The binder, an antibody Fv, covers a largely helical surface of YunG, where exposed hydrophobic side chains lie beside charged residues, short loops and the amino terminus.

Target sequence: MIDVNILEQIFKNCWSIDSSSKWTKENPANGQCGVTSLVLHDLYGGDIVKTWTNDGWHFYLYINGDRIDLTKSQFREPIDYRDNPSSREEAFLDTNMEQYRYLKGSVLTKIVNFFS

Starting design: VH: EVKLHQSGAELVNPGASVKISCKAPGYYYFRLKNEWVKQRPGHGLEWIGEIGEMSGEVNYNEKFKDKATFTADTSSNTAYMQLSSLTSDDSAVYYCAKGKLIYWGQGTTVTVSS VL: DIELTQSPSSMYASLGERVTITCKASQDVDDFINWFQQKPGKSPKTLIYHFGFLKDGVPSRFSGSGSGQDYSLIISSLEFEDMGIYYCLQEHDPPYTFGGGTKLELK

Here is the predicted structure of the unmutated complex.
């Protein structure tokens, strides 16, 4: 349906300290789940959902019966997905306007250039 | 570059309806939201709204909510816009696009006869 | 709806000239401004996403600047292939809205 592997590659190449203060080269998805969920929601729609982890709330996208969790790589353990209802407002508390604007612009640019 | 293919030009009578198709190529992997844009001389470009290809969710510009109806068929990578109750104000070039206007179709000219 | 006012509506410029096209929003759009180029008979093409992200293949002579309500597209040294109509778009709040366009002509 959606090629999650291609999406993950694009987001990994866009994640930086400018999209999350927790970013590292070794764990580029660290701290990126809220901002990534907002951008995915912009691109696809669906529902922003959440589940609890040892590091707090983890956000991802639920669309047409499928989960899209591009930031699961930040965790060493399997995630217990509960698909609890969430929102853009709640996910935005995990980020800020500057980080969100950066990631959205970077991802859109990478997508448009993907087939060149 | 991804190229979206739109259906051909339409010449129609006032009060009629038209349905414009927008097909993504088979190698397209992203299945991003479909968006529609109207272009008419003197009015520039106008965003009509969008439909999520996977979710079926629609967001219409209020100006067009009683004019345009979006549908999508994910099995054929095709989005549709139906324009109803056509008047001369609806004569325009209509573009489809995907992913926050990342990829564009070639445009479909709709001419409403007087 | 957020209104975008582009200036000028049309202009003539010489090859090698620095060209500036402005886009003023009716409210702060948090740098969610995109710029598009349209050639006669063709669909629009994106040049710049969110004030500063150039699409790959867009010449480095194109740049965006501004903040808040005031934004500009800059062509540092005009080339023949830069003729066309330029539009700004805000994607801060739906409905997303375009500026009125700026027609750029040689001479």

All structures and outcomes here are computed predictions, with no affinity measurements behind them. Numbering runs sequentially along each chain. Binder residues are marked heavy or light, and unmarked residues belong to YunG.

## Round 1

Arginine in place of both heavy Tyr29 and heavy Leu32, with phenylalanine in place of heavy Tyr103, is predicted to reduce affinity sharply compared with the start. The original residues touch hydrophobic side chains, including Phe114, Leu43 and Ile111. Charge may suit that surface poorly, but the variant has no reliable pose.

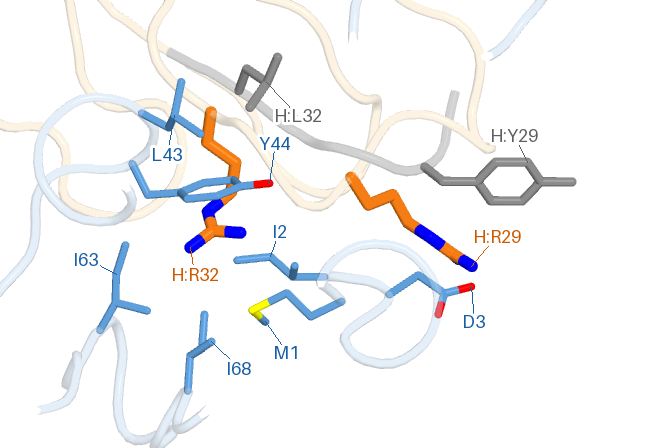
Arginines at heavy 29 and 32, overlaid on the earlier pose near Asp3, Leu43 and Tyr44, with old side chains gray, new ones orange and target residues blue. Throughout, dashed lines are the polar contacts of just the one model drawn; the text goes by what most predictions agree on, which may be fewer bonds.

## Round 2

Engineered into the working design, tyrosine in place of heavy Met54, glutamine in place of heavy Ser55 and tryptophan in place of light Phe53 greatly loosen predicted binding. All are larger, so crowding at the old contacts with Ile63 and Gly105 is plausible, though the new placement is uncertain.

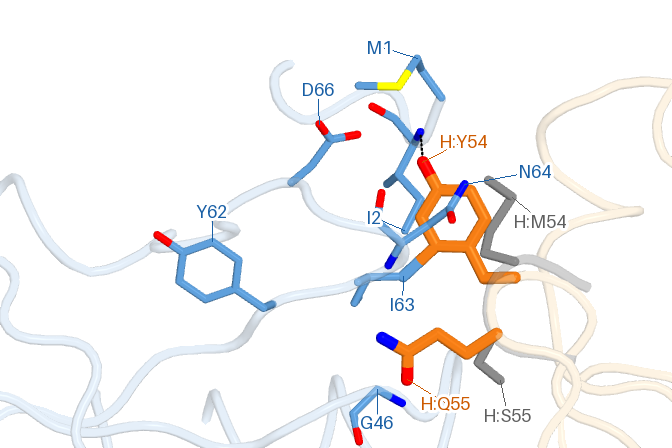
Heavy Tyr54 and heavy Gln55 with Met1, Ile2 and Ile63.

## Round 3

Bearing valine in place of both heavy Phe30 and light Phe53, and histidine in place of light Lys55, the binder is expected to bind far less strongly. Heavy Phe30 nestles among Ile6, Ile10, Ile111, Phe114 and Phe115. Valine may underfill that space, but no trustworthy structure confirms it.

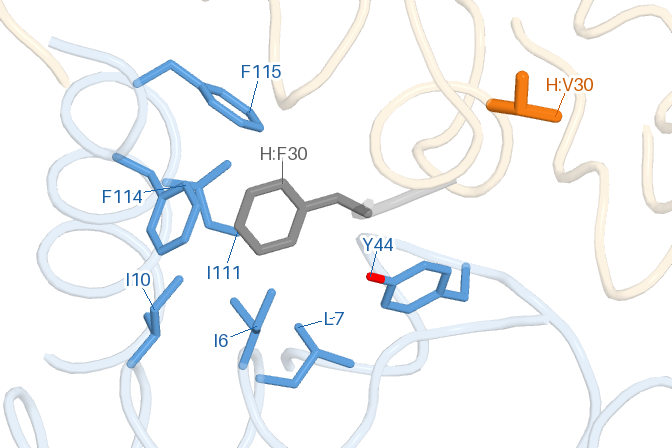
Heavy Val30, overlaid on the earlier pose near Ile6, Ile111 and Phe114.

## Round 4

After swaps to phenylalanine in place of heavy Tyr27, serine in place of heavy Lys33 and valine in place of heavy Glu57, predicted binding is much looser. The lysine and glutamate hydrogen-bond to the backbones of Asp42 and Gly46, respectively. Those bonds may be lost, although the new contacts are unresolved.

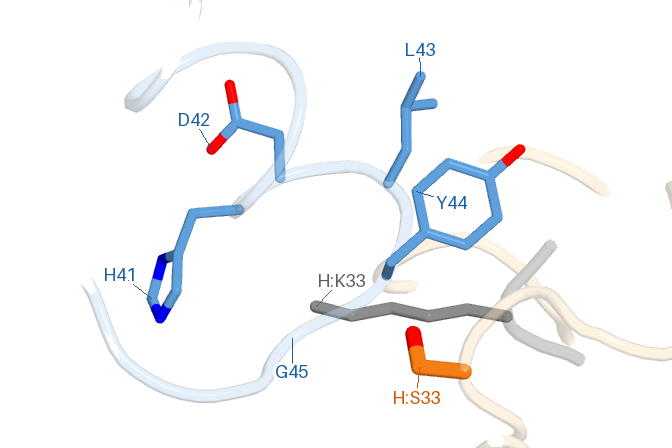
Heavy Ser33 with Asp42, Leu43 and Tyr44.

## Round 5

Where tryptophan stands in place of both heavy Tyr27 and heavy Leu32, and threonine in place of heavy Tyr103, computed affinity plunges. The leucine's site against Leu43 and Tyr44 may be too small for tryptophan, but without a dependable pose any of the swaps could be responsible.

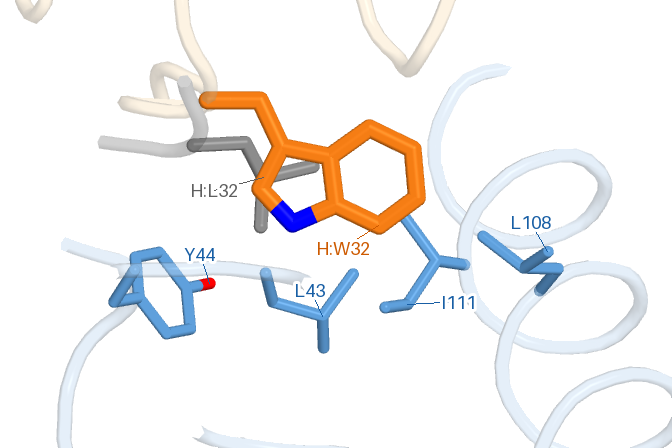
Heavy Trp32 with Leu43, Tyr44, Leu108 and Ile111.

## Round 6

Once phenylalanine is in place of heavy Leu32, glutamate in place of heavy Gly52 and serine in place of heavy Tyr103, the predicted interaction is badly undermined. The model cannot place this variant confidently. Added bulk near Tyr44 and the loss of a ring against Ile111 and Val112 are both possible causes.

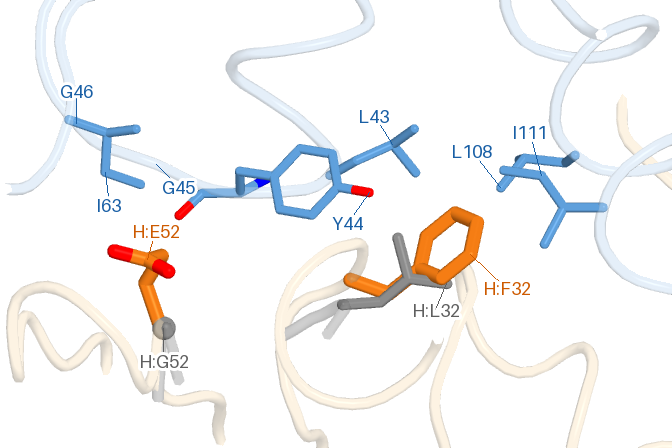
Heavy Phe32 and heavy Glu52, overlaid on the earlier pose near Leu43, Tyr44 and Gly45.

## Round 7

Leucine in place of heavy Met54 and lysine in place of light Phe53 are predicted to reduce affinity greatly compared with the working design. Leucine keeps methionine's contact with Ile2 but loses Met1 and Ile63. Lysine gives up the ring's contact with Gly105 and only grazes Thr109. Poorer packing probably contributes, and the starting sequence remains the working design.

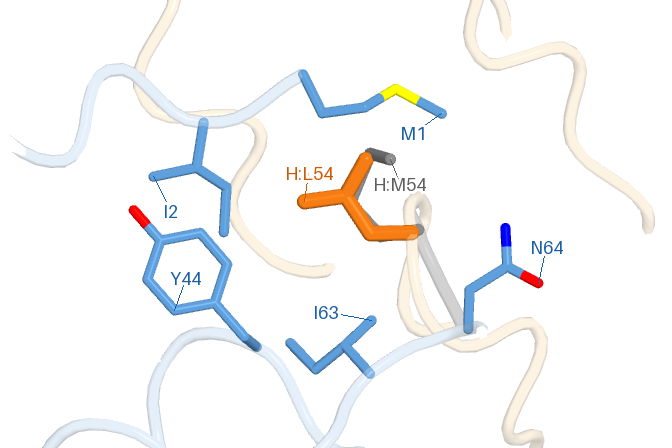
Heavy Leu54 with Met1, Ile2 and Ile63.

## Round 8

Engineered into the working design, glutamine in place of heavy Arg31 and leucine in place of heavy Lys100 greatly tighten predicted binding. Glutamine keeps the hydrogen bond to Met1's backbone and adds contact with Ile2. Leucine retains Asp42 and Leu108 and also reaches Leu43. Uncharged side chains usually cost less to bury, which may help here, though neither swap is tested alone. Both carry forward.

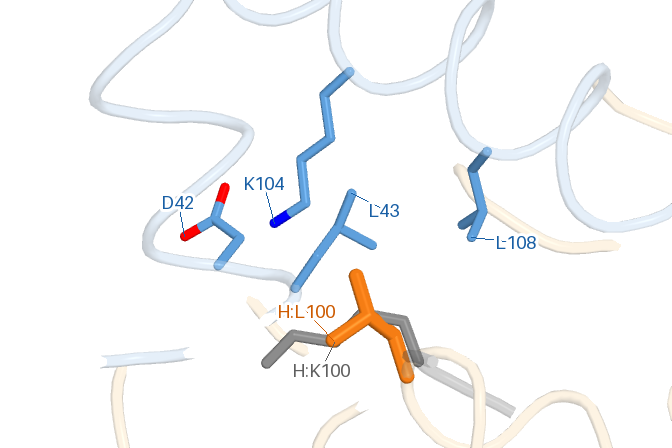
Heavy Leu100 with Asp42, Leu43 and Leu108.

## Round 9

Bearing leucine in place of both heavy Tyr28 and heavy Tyr29, and isoleucine in place of heavy Met54, the binder is expected to bind more strongly. Heavy 28 trades a hydrogen bond with Asp3 for contact with Phe114, keeping Ile6 and Phe115. Heavy 29 stays on Phe115, while heavy 54 shifts from Met1 to Ile63. Compact aliphatic side chains seem to suit these nonpolar patches, and all three join the working design.

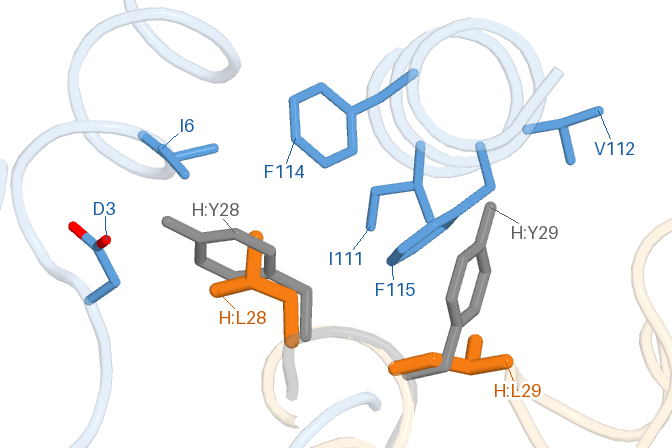
Leucines at heavy 28 and 29 with Ile6, Phe114 and Phe115.

## Round 10

After swaps to tyrosine in place of heavy Glu57, tryptophan in place of heavy Gly99 and valine in place of light Asp30, the binder is predicted to bind much more loosely. Tryptophan gains packing against Leu43, Leu108 and Ile111, but the other two positions lose hydrogen bonds with Gly46 and Arg101. Those losses, or strain from replacing glycine, may outweigh the gain. The swaps are dropped.

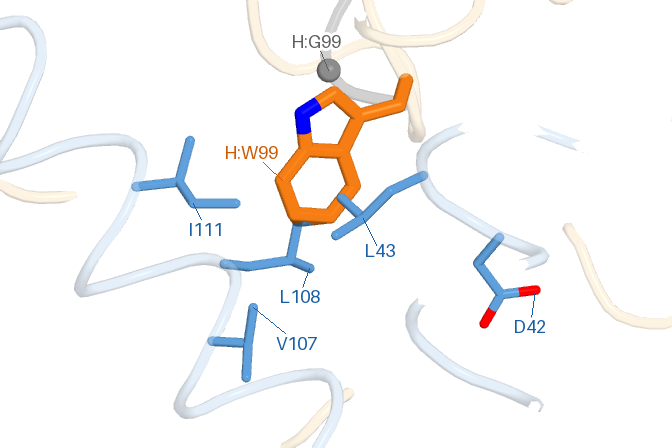
Heavy Trp99 with Leu43, Leu108 and Ile111.

## Round 11

Where arginine stands in place of heavy Leu29 and valine in place of light Phe32, computed affinity falls steeply. Arginine leaves Phe115 for Ile6 and a salt bridge with Asp3. Valine keeps none of the ring's contacts with Met97, Tyr100 and Arg101. The salt bridge apparently cannot repay the lost packing, and neither swap stays.

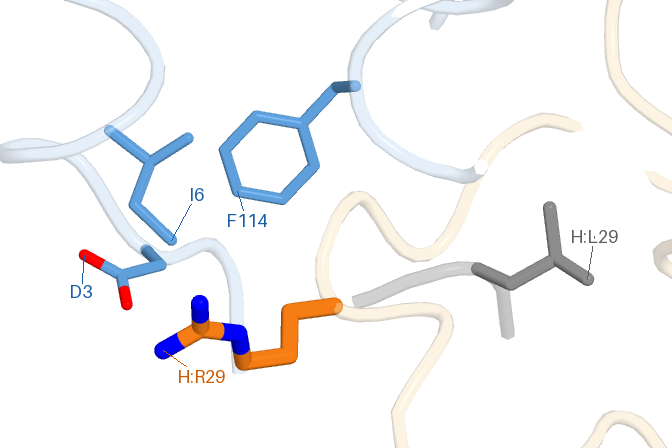
Heavy Arg29 with Asp3, Ile6 and Phe114, the old binder overlaid on the new pose.

## Round 12

Once valine is in place of heavy Leu29, aspartate in place of heavy Gly52 and asparagine in place of heavy Ser55, the modelled interaction is severely weakened. Valine merely brushes Phe115, neither polar newcomer makes firm contact, and heavy Glu57 loses its bond to Gly46. Shorter reach and an unpartnered charge may both hurt. The working design is unchanged.

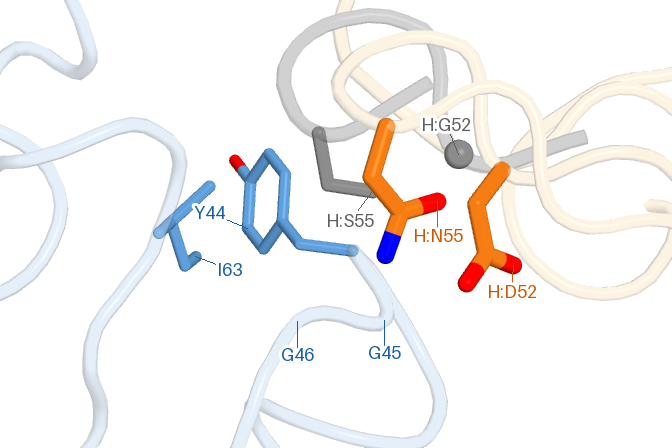
Heavy Asp52 and heavy Asn55 with Tyr44, Gly45 and Gly46.

## Round 13

Histidine in place of light Asp30, compared with the working design, is predicted to enhance affinity. Both residues rest against Met97 and hydrogen-bond to Arg101 through their own backbone. Elsewhere, heavy Gln31 moves its bond from the backbone of Met1 to that of Asp3. The contacts leave the gain unexplained, but it belongs to this single swap, which is kept.

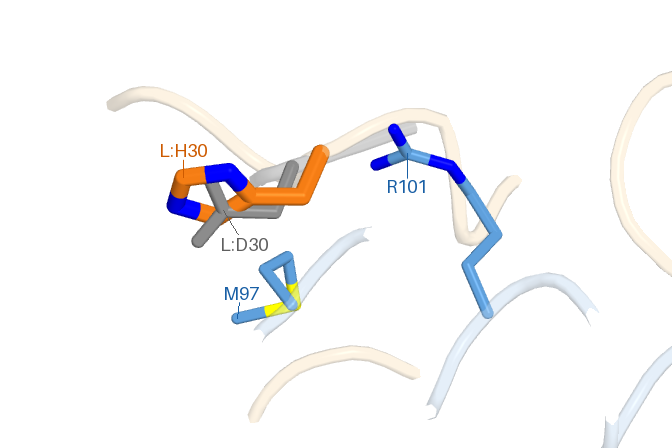
Light His30 with Met97 and Arg101.

## Round 14

Engineered into the working design, serine in place of heavy Leu28, histidine in place of heavy Ser55 and valine in place of light Tyr49 loosen predicted binding. Serine keeps Phe115 but loses Asp3, Ile6 and Phe114. Valine no longer reaches Val112, and histidine finds no steady partner. Reduced hydrophobic coverage is a likely cause, and the swaps are set aside.

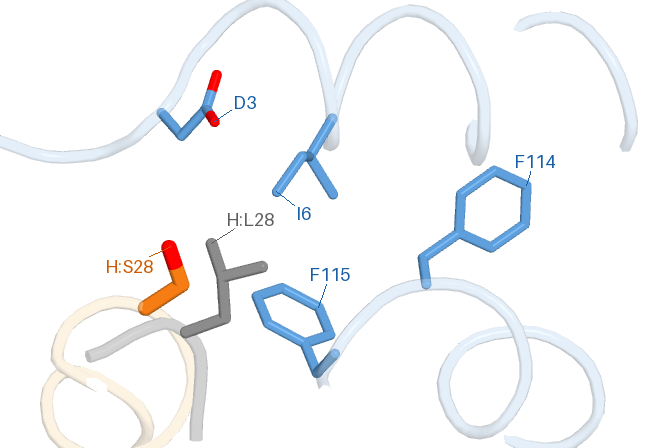
Heavy Ser28 with Asp3, Ile6, Phe114 and Phe115.

## Round 15

Bearing glutamine in place of heavy Leu28, arginine in place of heavy Tyr103 and lysine in place of light Phe53, the binder is expected to bind less strongly. Arginine and lysine maintain contact with Phe115 and Gly105, respectively, whereas glutamine holds none of leucine's partners. This again suggests, without isolating it, a hydrophobic preference at heavy 28. None is retained.

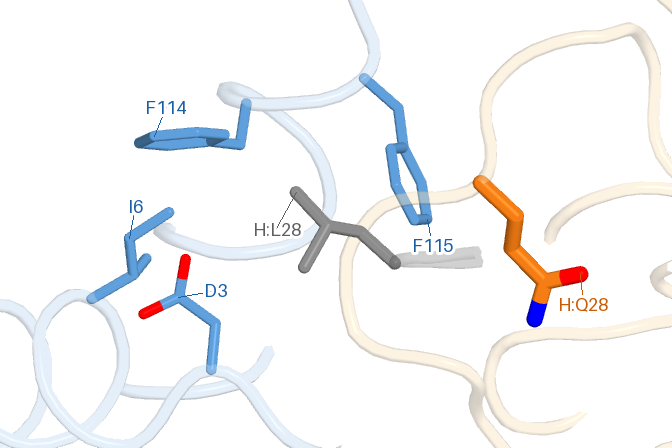
Heavy Gln28 with Asp3, Ile6, Phe114 and Phe115.

## Round 16

After swaps to arginine in place of heavy Gln31 and isoleucine in place of heavy Lys33, predicted binding is far looser. Arginine returns to Met1, giving up Ile2, Asp3 and Tyr44. Isoleucine preserves the main-chain bond with Leu43 but loses lysine's bond to the His41 backbone and its contact with Asp42. Either change could explain the drop, and both are discarded.

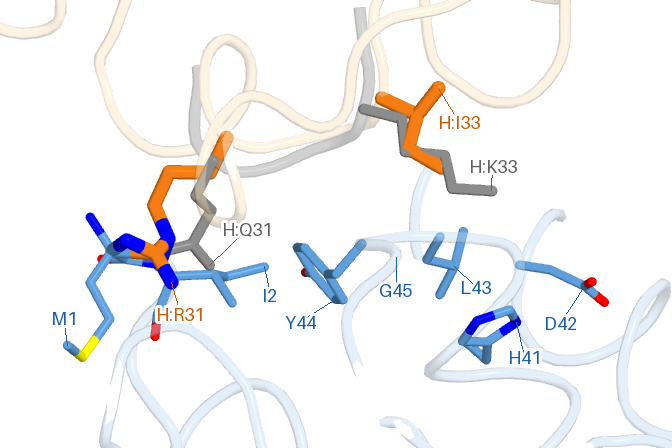
Heavy Arg31 and heavy Ile33 with Met1, Ile2 and His41 through Gly45.

## The resulting design

The best design is the one from round 13, predicted to bind far better than the start. It carries Leu28, Leu29, Gln31, Ile54 and Leu100 in the heavy chain and His30 in the light chain.

Final design: VH: EVKLHQSGAELVNPGASVKISCKAPGYLLFQLKNEWVKQRPGHGLEWIGEIGEISGEVNYNEKFKDKATFTADTSSNTAYMQLSSLTSDDSAVYYCAKGLLIYWGQGTTVTVSS VL: DIELTQSPSSMYASLGERVTITCKASQDVHDFINWFQQKPGKSPKTLIYHFGFLKDGVPSRFSGSGSGQDYSLIISSLEFEDMGIYYCLQEHDPPYTFGGGTKLELK

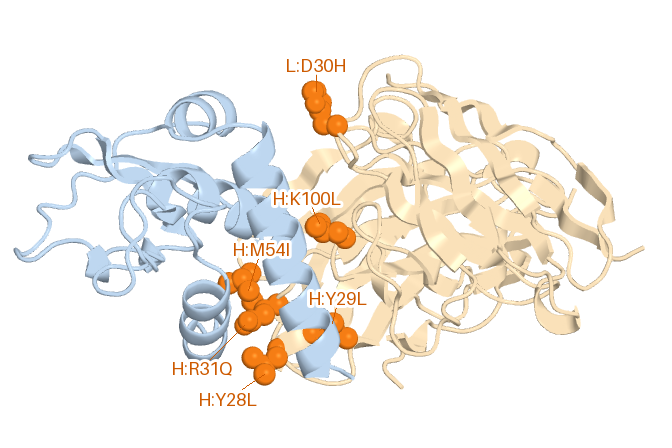
The whole complex, with YunG pale blue, the binder pale orange and side chains changed from the start as orange spheres.

## What YunG wants from a binder

The predictions favor medium-sized aliphatic side chains on YunG's nonpolar patches: leucines at heavy 28 and 29 around Phe114 and Phe115, leucines at heavy 32 and 100 around Leu43, Tyr44 and Leu108, and isoleucine at heavy 54 against Met1, Ile2 and Ile63. Where target backbone is exposed, they favor hydrogen-bonding side chains: heavy Gln31 toward Asp3, heavy Lys33 toward His41 and heavy Glu57 toward Gly46. Along the helical stretch from Met97 to Val112, they favor the rings of light His30, light Phe32, light Tyr49 and light Phe53.

They disfavor polar residues at heavy 28, arginine at heavy 29, larger residues at heavy 32, acids in place of heavy Gly52 and shrinking the light chain's aromatic residues. Only light His30 is tested alone, so the other preferences are inferences from swaps made together.